Designing an antibody Fv against Yersinia bercovieri type II secretion system protein N

A loop phenylalanine, its ring available for packing, was the most distinctive residue at this site on the target, type II secretion system protein N from Yersinia bercovieri. Every structure and outcome here came from computation, and none from experiment.

The target sequence was: IKKMMLFSQKRFDDNSKDIVNVIDNNANYPIYTSEVRLVGILEHTDETKSIAILQSNGRQKSYFIHDEISDGTTIVKILTDKIILNKKGSYFLLRIL

The starting Fv was: VH: QVQLVQSGAEVKKPGSSVKVSCKASGGPLRRYAISWVRQAPGQGLEWMGWILPVYSDTNYAQKFQGRVIITADESSNTAYMELNSLKSEDTAVYYCAKGDIGVKGENLEIYFEALDIWGQGTMVTVSS VL: DIVLTQTPLSLPVSLGDQASISCRSSQSLLDSDGDNNLHWYLQKPGQSPKLLIYKASNRFSGVPDRFSGSGSGTDFTLKISRVEAEDLGVYFCSQNVGDNIFTFGAGTKLELK

In silico complex, binder last:
Amino acid sequence: IKKMMLFSQKRFDDNSKDIVNVIDNNANYPIYTSEVRLVGILEHTDETKSIAILQSNGRQKSYFIHDEISDGTTIVKILTDKIILNKKGSYFLLRIL
Amino acid sequence: QVQLVQSGAEVKKPGSSVKVSCKASGGPLRRYAISWVRQAPGQGLEWMGWILPVYSDTNYAQKFQGRVIITADESSNTAYMELNSLKSEDTAVYYCAKGDIGVKGENLEIYFEALDIWGQGTMVTVSS
Amino acid sequence: DIVLTQTPLSLPVSLGDQASISCRSSQSLLDSDGDNNLHWYLQKPGQSPKLLIYKASNRFSGVPDRFSGSGSGTDFTLKISRVEAEDLGVYFCSQNVGDNIFTFGAGTKLELK
């Protein structure tokens, strides 16, 4: 219950400070379907230095939190075995294969 | 599109140093490994070393160990190669090139993809 | 260090010919993920090298399908099915399998007869 309240709050621009958009790290978001595969995560104690490694067409590319992996799709969390993506306002899960 | 633009040609005297810059655009430098490769006139390609800017980790070819210093400045999105104690045989075109960062094996060891984007090259001439 | 040996060092051709360039490695370039870490570059006169083929057989973006790479382990080949004038220049093979230390072959100059 506590987790659900924390992750469902939103942040307003005006004088309302009681709503925060938080990402539920354990939510069952839909699986991100694409030709891109998550092949590795390099975790770092500084979250901004954690790296998600995605592969397509036999090449790997590295991405950091908030990086855009394709038009309209950004990384919002990098976790131990998965990443959470925001695709045009909707959250998706991509796990290490 | 990622692009790498290098500093201009330099003429140096033996015993001096040169520092070549490599400014990236179209992507943050932390996403890549940056290699330096040189080519003496009429000769092949010689790898000098790389930097992994996100962790400031470097690896130098044994031939250049102790003479080369590769650095990166994330705020200016620029990598640098400094070669000290210049000799006439250091006369060459110096290239920077990027490889994407990946992983290999069960232990997820850091691996660099093939050098897909190269700078335009910087001619360094060492003469008295 | 892993040594790459290219043959031939010079390859005279007529336009329209098929060309074949060999690269042999002193050690296997096959990694634990099953990739052959051998790459091919073309350097045209006065230009930077450009990536043609990565991981033995994959054409880089924008590379014409007349270029093909093959081989595994220690023996690799680059083929050009019909040489065009824009293909002239020096071809280098390269590897980076061990500790991401890059080495290059000596180059093969593709030139008109």

Numbering ran sequentially along each chain, following no antibody scheme. In the starting model, the first two heavy-chain loops met the target around K49 and F64, while the third lay across the strands bearing V39, I53 and R59.

1. The first edit was heavy-chain D100Y in CDR-H3, where aspartate had formed a salt bridge with target R59 and leaned on K61. Next to the starting design, this mutant was predicted to bind better, and it became the current lead. Tyrosine lay against target R59, K61 and S62, and the backbone of heavy-chain I101 gained a hydrogen bond to S62. The broader contact probably outweighed the lost charge pair.

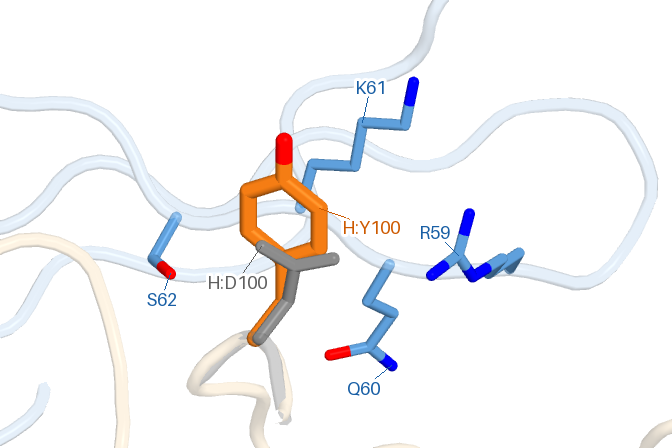
Heavy-chain D100Y is shown with the old side chain gray, the new one orange, and target R59, Q60, K61 and S62 blue. Each close-up shows one of several predicted models, with close polar atoms joined by dashes; the text counts only contacts that most of the models share.

2. Heavy-chain Y55L, in CDR-H2, replaced a tyrosine that touched target H44 and I51 and hydrogen-bonded to the K49 backbone. Predicted affinity fell sharply versus the current lead. The Fv shifted, and leucine only grazed target K2 and M4, suggesting that the ring and its hydrogen bond had anchored this loop.

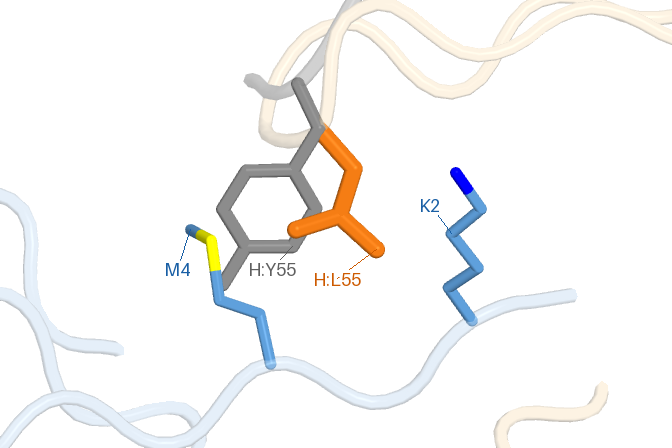
Heavy-chain Y55L appears with target K2 and M4.

3. Heavy-chain D57E lengthened a CDR-H2 acid that had no lasting target contact. The edit made no real difference to modelled binding. Glutamate merely brushed target I1, probably too lightly to matter.

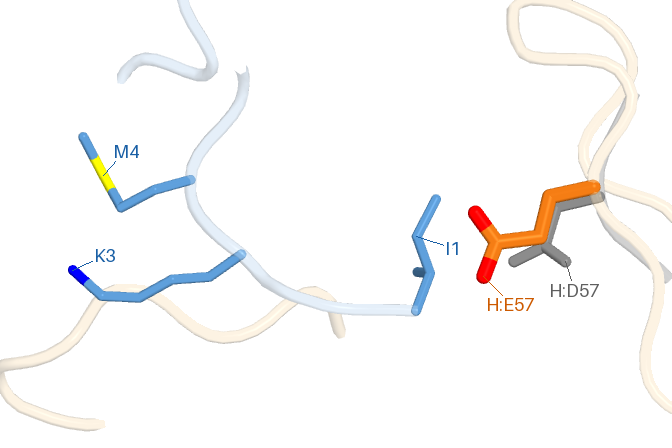
Heavy-chain D57E appears with target I1, K3 and M4.

4. Light-chain G98I replaced a CDR-L3 glycine that stood clear of the target. The computed grip neither tightened nor loosened. Isoleucine apparently had nothing within reach either.

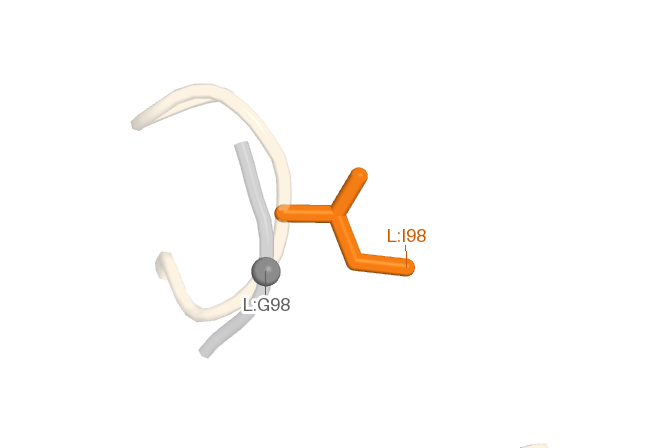
Light-chain G98I has no target residue near enough to draw.

5. Next door, light-chain D99M replaced an aspartate that also lacked a steady partner. Predicted binding was essentially unaffected. Methionine found no partner either, suggesting that this stretch lay outside the working interface.

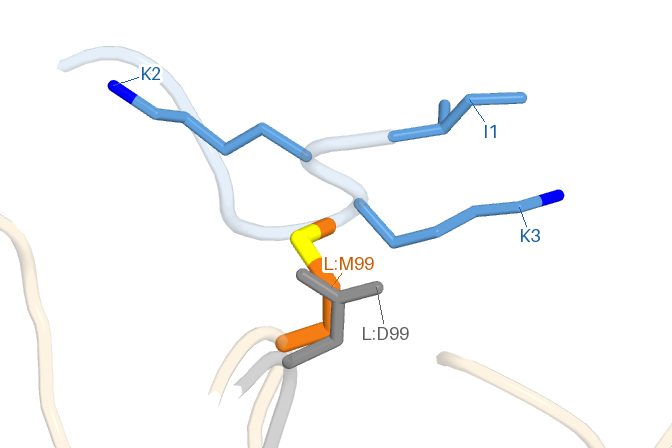
Light-chain D99M appears with target I1, K2 and K3.

6. Heavy-chain R30T shortened a CDR-H1 arginine that rested against target F64. This mutant was expected to lose affinity. Threonine still reached F64, but heavy-chain Y55 lost its hold on target K49 and I51, as did heavy-chain Y100 on target R59. Arginine may have helped seat the neighbouring loops.

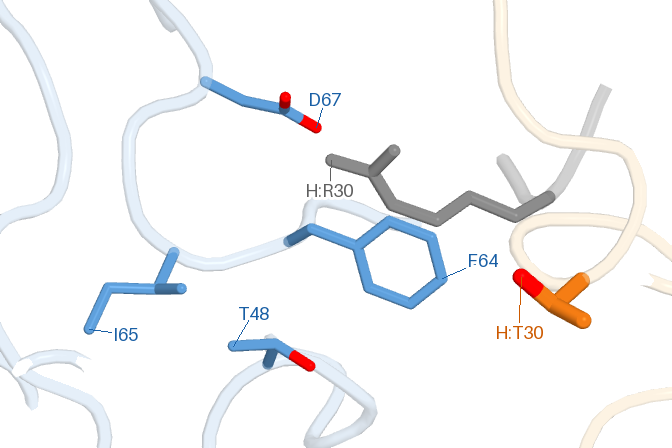
Heavy-chain R30T appears with target T48, F64 and D67.

7. Heavy-chain E113P, in CDR-H3, replaced a glutamate that lay against target R59 and Q60 and hydrogen-bonded to the Q60 backbone. Next to the current lead, the mutant bound far worse in the model. Proline kept none of these contacts, and light-chain Y54 lost a bond to the backbone of target N57. Proline lacks a polar side chain and restricts the backbone, and either feature could have hurt.

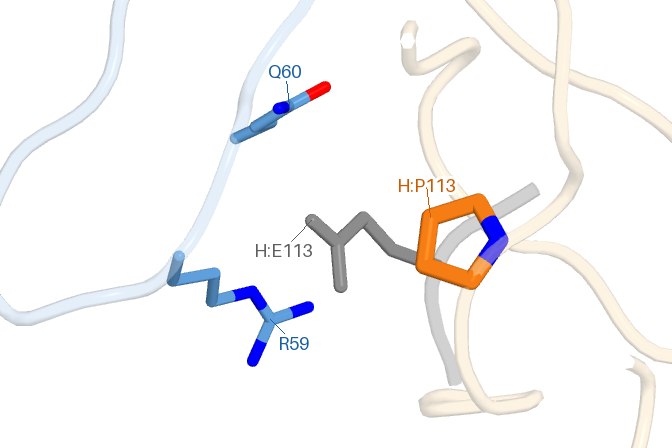
Heavy-chain E113P appears with target R59 and Q60.

8. Three heavy-chain edits came together: R31H, Y100E and I110P. The arginine had paired with target D67 and bonded through its backbone to S62, the tyrosine had covered target R59, K61 and S62, and the isoleucine had touched target L42. Predicted affinity improved, and all three edits passed into the current lead. Histidine kept the backbone bond, added hydrogen bonds to the side chain and backbone of target S62, and met F64. Glutamate only skimmed target Q60, while proline stayed against L42. The bonds around S62 offered a plausible explanation, but no single edit could be credited.

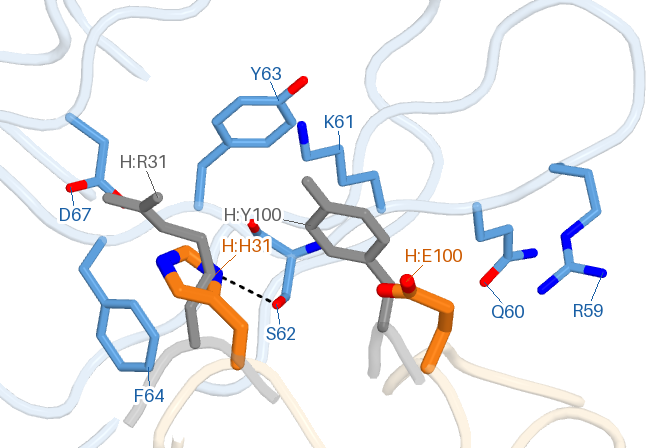
Heavy-chain R31H and Y100E appear with target R59 through F64 and D67.

9. Heavy-chain L108Q changed a CDR-H3 leucine that lightly touched target V39, G40, L42 and I96. The edit left modelled binding about the same. Glutamine hydrogen-bonded to the backbone of target I41, perhaps an even trade for loose nonpolar contact.

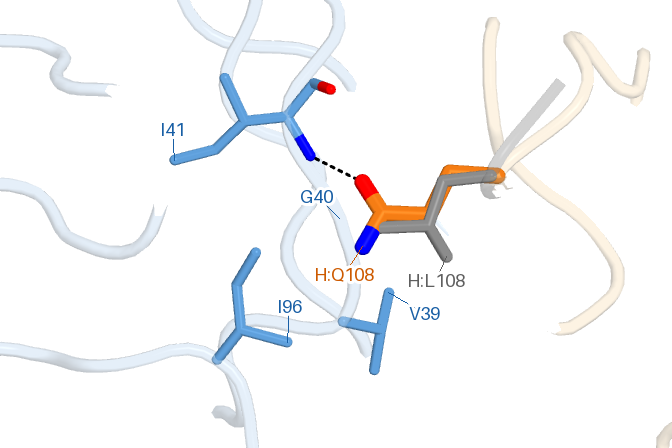
Heavy-chain L108Q appears with target V39, G40, I41 and I96.

10. Heavy-chain Y55W replaced the tyrosine that sat against target H44, K49 and I51 and bonded to the K49 backbone. The predicted grip tightened, making this mutant the current lead. Tryptophan preserved the bond and spread over target L42, E43 and H44. Its larger ring probably covered this loop better while still supplying a hydrogen-bond donor.

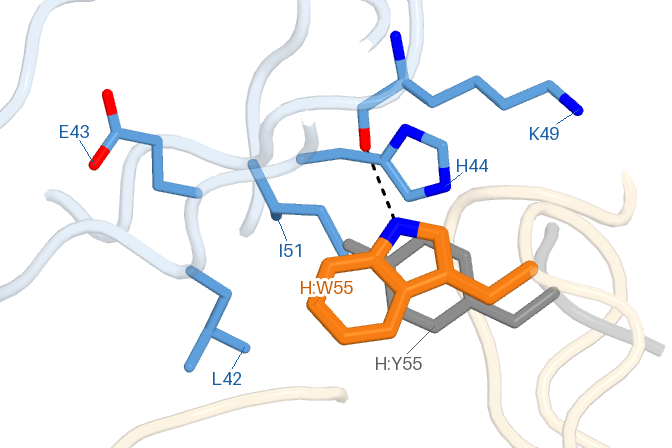
Heavy-chain Y55W appears with target L42, E43, H44, K49 and I51.

11. Heavy-chain V54Y, W55D and L108M were combined. The valine had touched target K49 and F64, the tryptophan had held target L42 through H44 and K49, and the leucine had grazed the patch around target G40. The computed result was much poorer binding. In a shifted pose, tyrosine met target K49, I51 and F64, and methionine met G40 and I96, but aspartate scarcely reached K49. Losing tryptophan was a likely cause, though the edits were not separated.

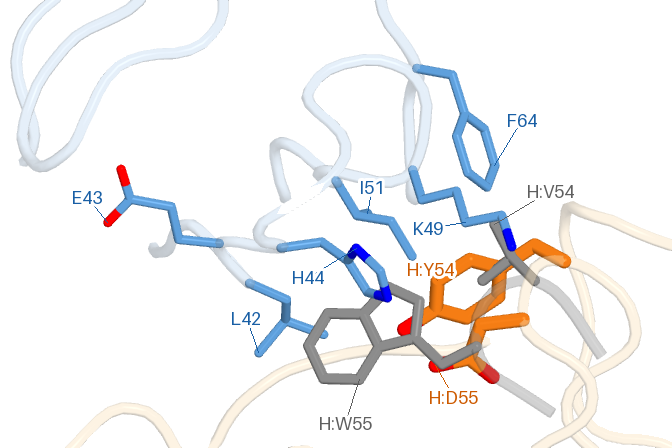
Heavy-chain W55D and V54Y appear with target L42, H44, K49, I51 and F64.

12. Light-chain Y54W enlarged a framework tyrosine that just reached target R59. The mutant was expected to keep the affinity of the current lead. Tryptophan settled against target G58 and R59, but extra contact at this edge apparently added little.

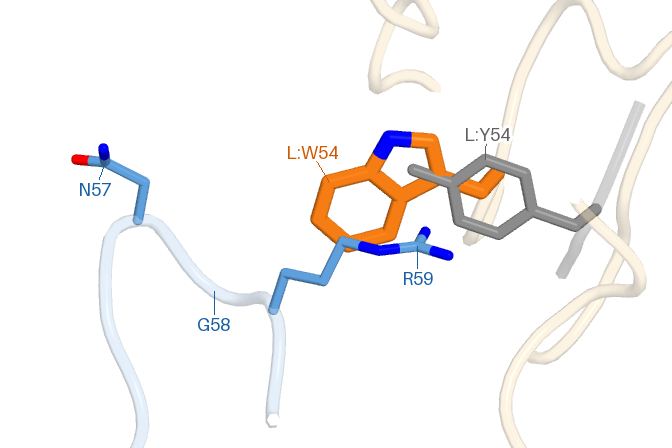
Light-chain Y54W appears with target N57, G58 and R59.

13. Heavy-chain R30L removed the arginine, which by now bonded to the backbone of target T48 as well as touching F64. Next to the current lead, this mutant was predicted to bind far worse. Leucine made no lasting contact, the Fv moved, and heavy-chain H31 lost two bonds to target S62. As with threonine, the damage spread, suggesting that arginine's length and polar tip steadied its neighbours.

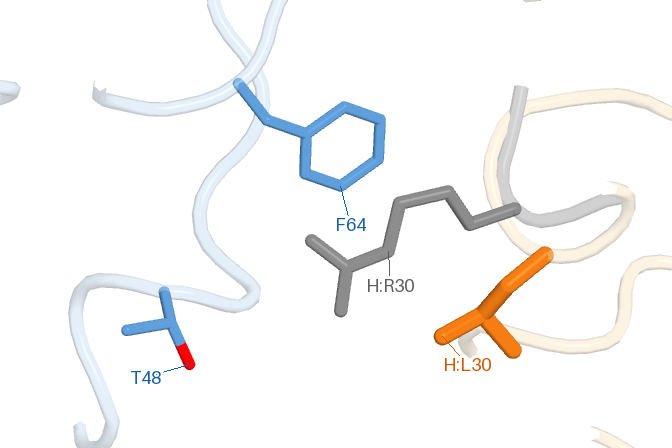
Heavy-chain R30L appears with target T48 and F64.

14. Heavy-chain G102D replaced a CDR-H3 glycine in faint contact with target L42, I53 and Q60. Computed affinity was retained. Aspartate touched and hydrogen-bonded to target Q60, but heavy-chain V103 lost its backbone bond to that residue, so gains and losses may have cancelled.

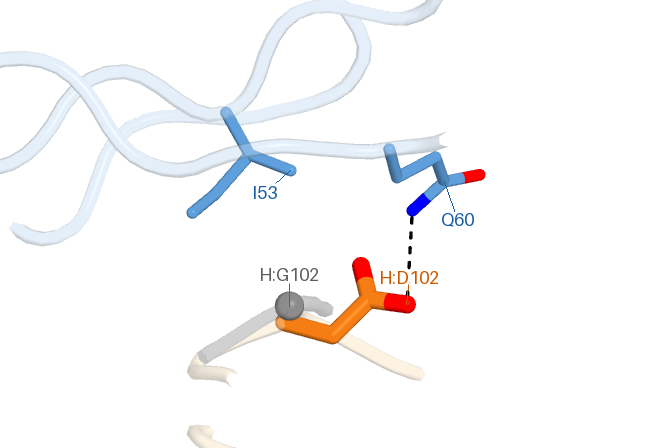
Heavy-chain G102D appears with target I53 and Q60.

15. Heavy-chain P110I restored the original isoleucine where proline rested on target L42. The edit made the Fv bind no differently in the model. Isoleucine also met L42, suggesting that either nonpolar residue served and that proline had contributed little in mutant 8.

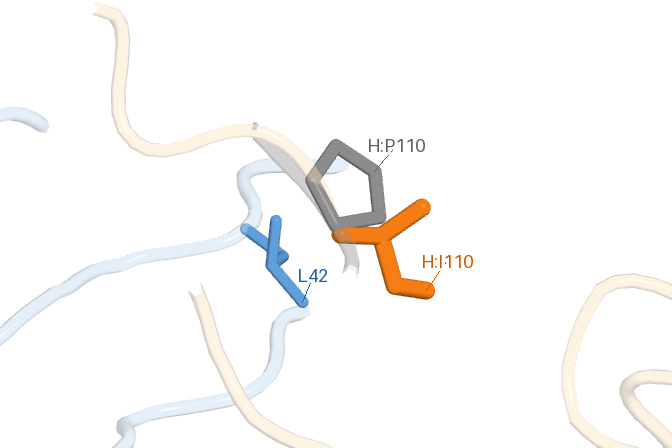
Heavy-chain P110I appears with target L42.

16. Heavy-chain W55S exchanged the ring that covered target L42, E43 and H44 and bonded to the K49 backbone for a small hydroxyl side chain. The predicted grip loosened greatly. The Fv shifted and serine met target F7, presumably being too short to fill the old site.

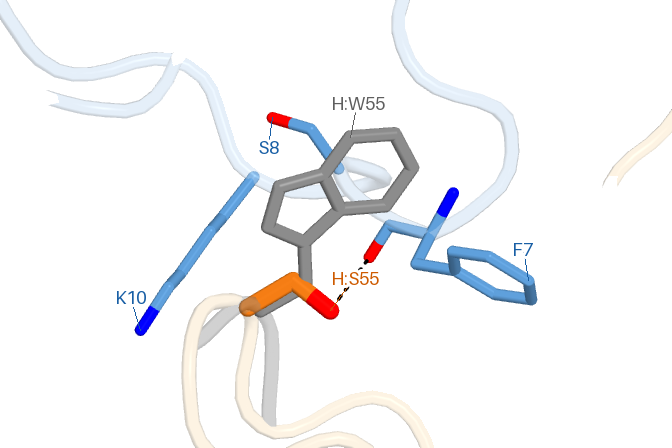
Heavy-chain W55S appears with target F7, S8 and K10.

17. Heavy-chain W55T put a branched side chain in place of that tryptophan, again at target L42 through H44 and K49. Modelled binding was far poorer. Threonine also ended up against target F7 in an altered pose, so an extra methyl seemed no substitute for a ring.

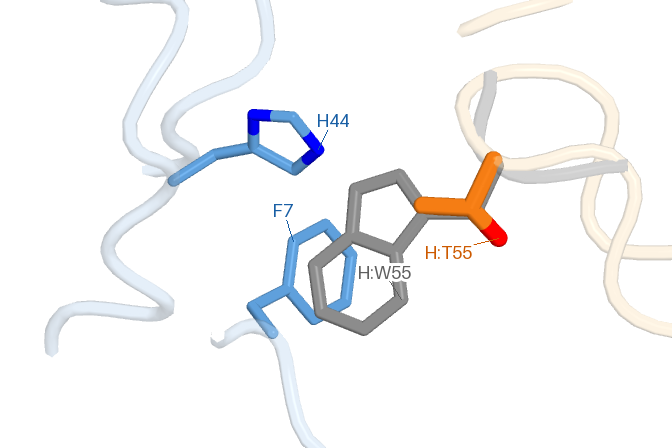
Heavy-chain W55T appears with target F7 and H44.

18. Heavy-chain H31F replaced the histidine that hydrogen-bonded to target S62 and touched F64. This mutant was expected to lose affinity. Phenylalanine lay against target S62, F64 and D67, but only the bond from its own backbone to S62 survived. Histidine's ring nitrogens probably supplied what packing alone could not.

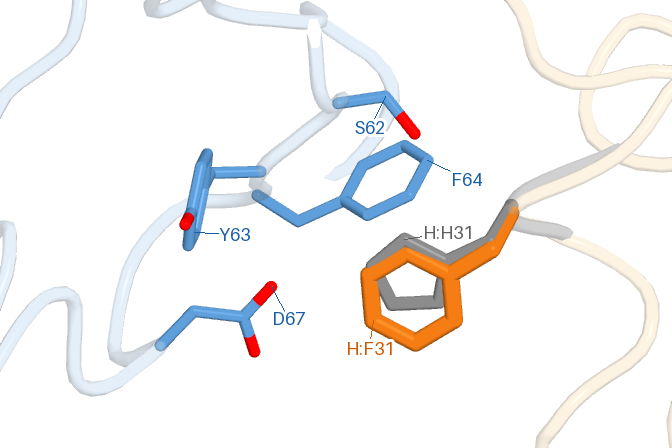
Heavy-chain H31F appears with target S62, Y63, F64 and D67.

The best design overall was mutant 10, predicted to bind far better than the start, with a confidently modelled interface. It carried heavy-chain R31H, Y55W, D100E and I110P.

Its sequence was: VH: QVQLVQSGAEVKKPGSSVKVSCKASGGPLRHYAISWVRQAPGQGLEWMGWILPVWSDTNYAQKFQGRVIITADESSNTAYMELNSLKSEDTAVYYCAKGEIGVKGENLEPYFEALDIWGQGTMVTVSS VL: DIVLTQTPLSLPVSLGDQASISCRSSQSLLDSDGDNNLHWYLQKPGQSPKLLIYKASNRFSGVPDRFSGSGSGTDFTLKISRVEAEDLGVYFCSQNVGDNIFTFGAGTKLELK

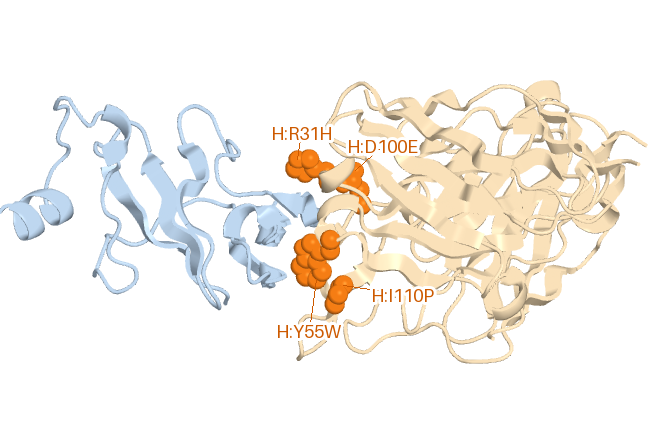
The whole final complex shows the target in pale blue, the Fv in pale orange, and side chains that differ from the start as orange spheres.

What, then, did this target want? The predictions favored an interface carried by the heavy chain. Position 55 did best with a large aromatic hydrogen-bond donor, covering target L42 through H44 and reaching the K49 backbone. Heavy-chain position 30 favored arginine beside target T48 and F64, and position 31 favored histidine over phenylalanine at target S62. Nonpolar heavy-chain V54, V103 and P110 completed the contact surface, although neither valine was tested alone and isoleucine served equally at 110.

The predictions argued against small or aliphatic residues at heavy-chain 55, threonine or leucine at 30, and proline at 113. The light-chain edits, and new hydrogen bonds from heavy-chain 102 or 108, brought no predicted gain.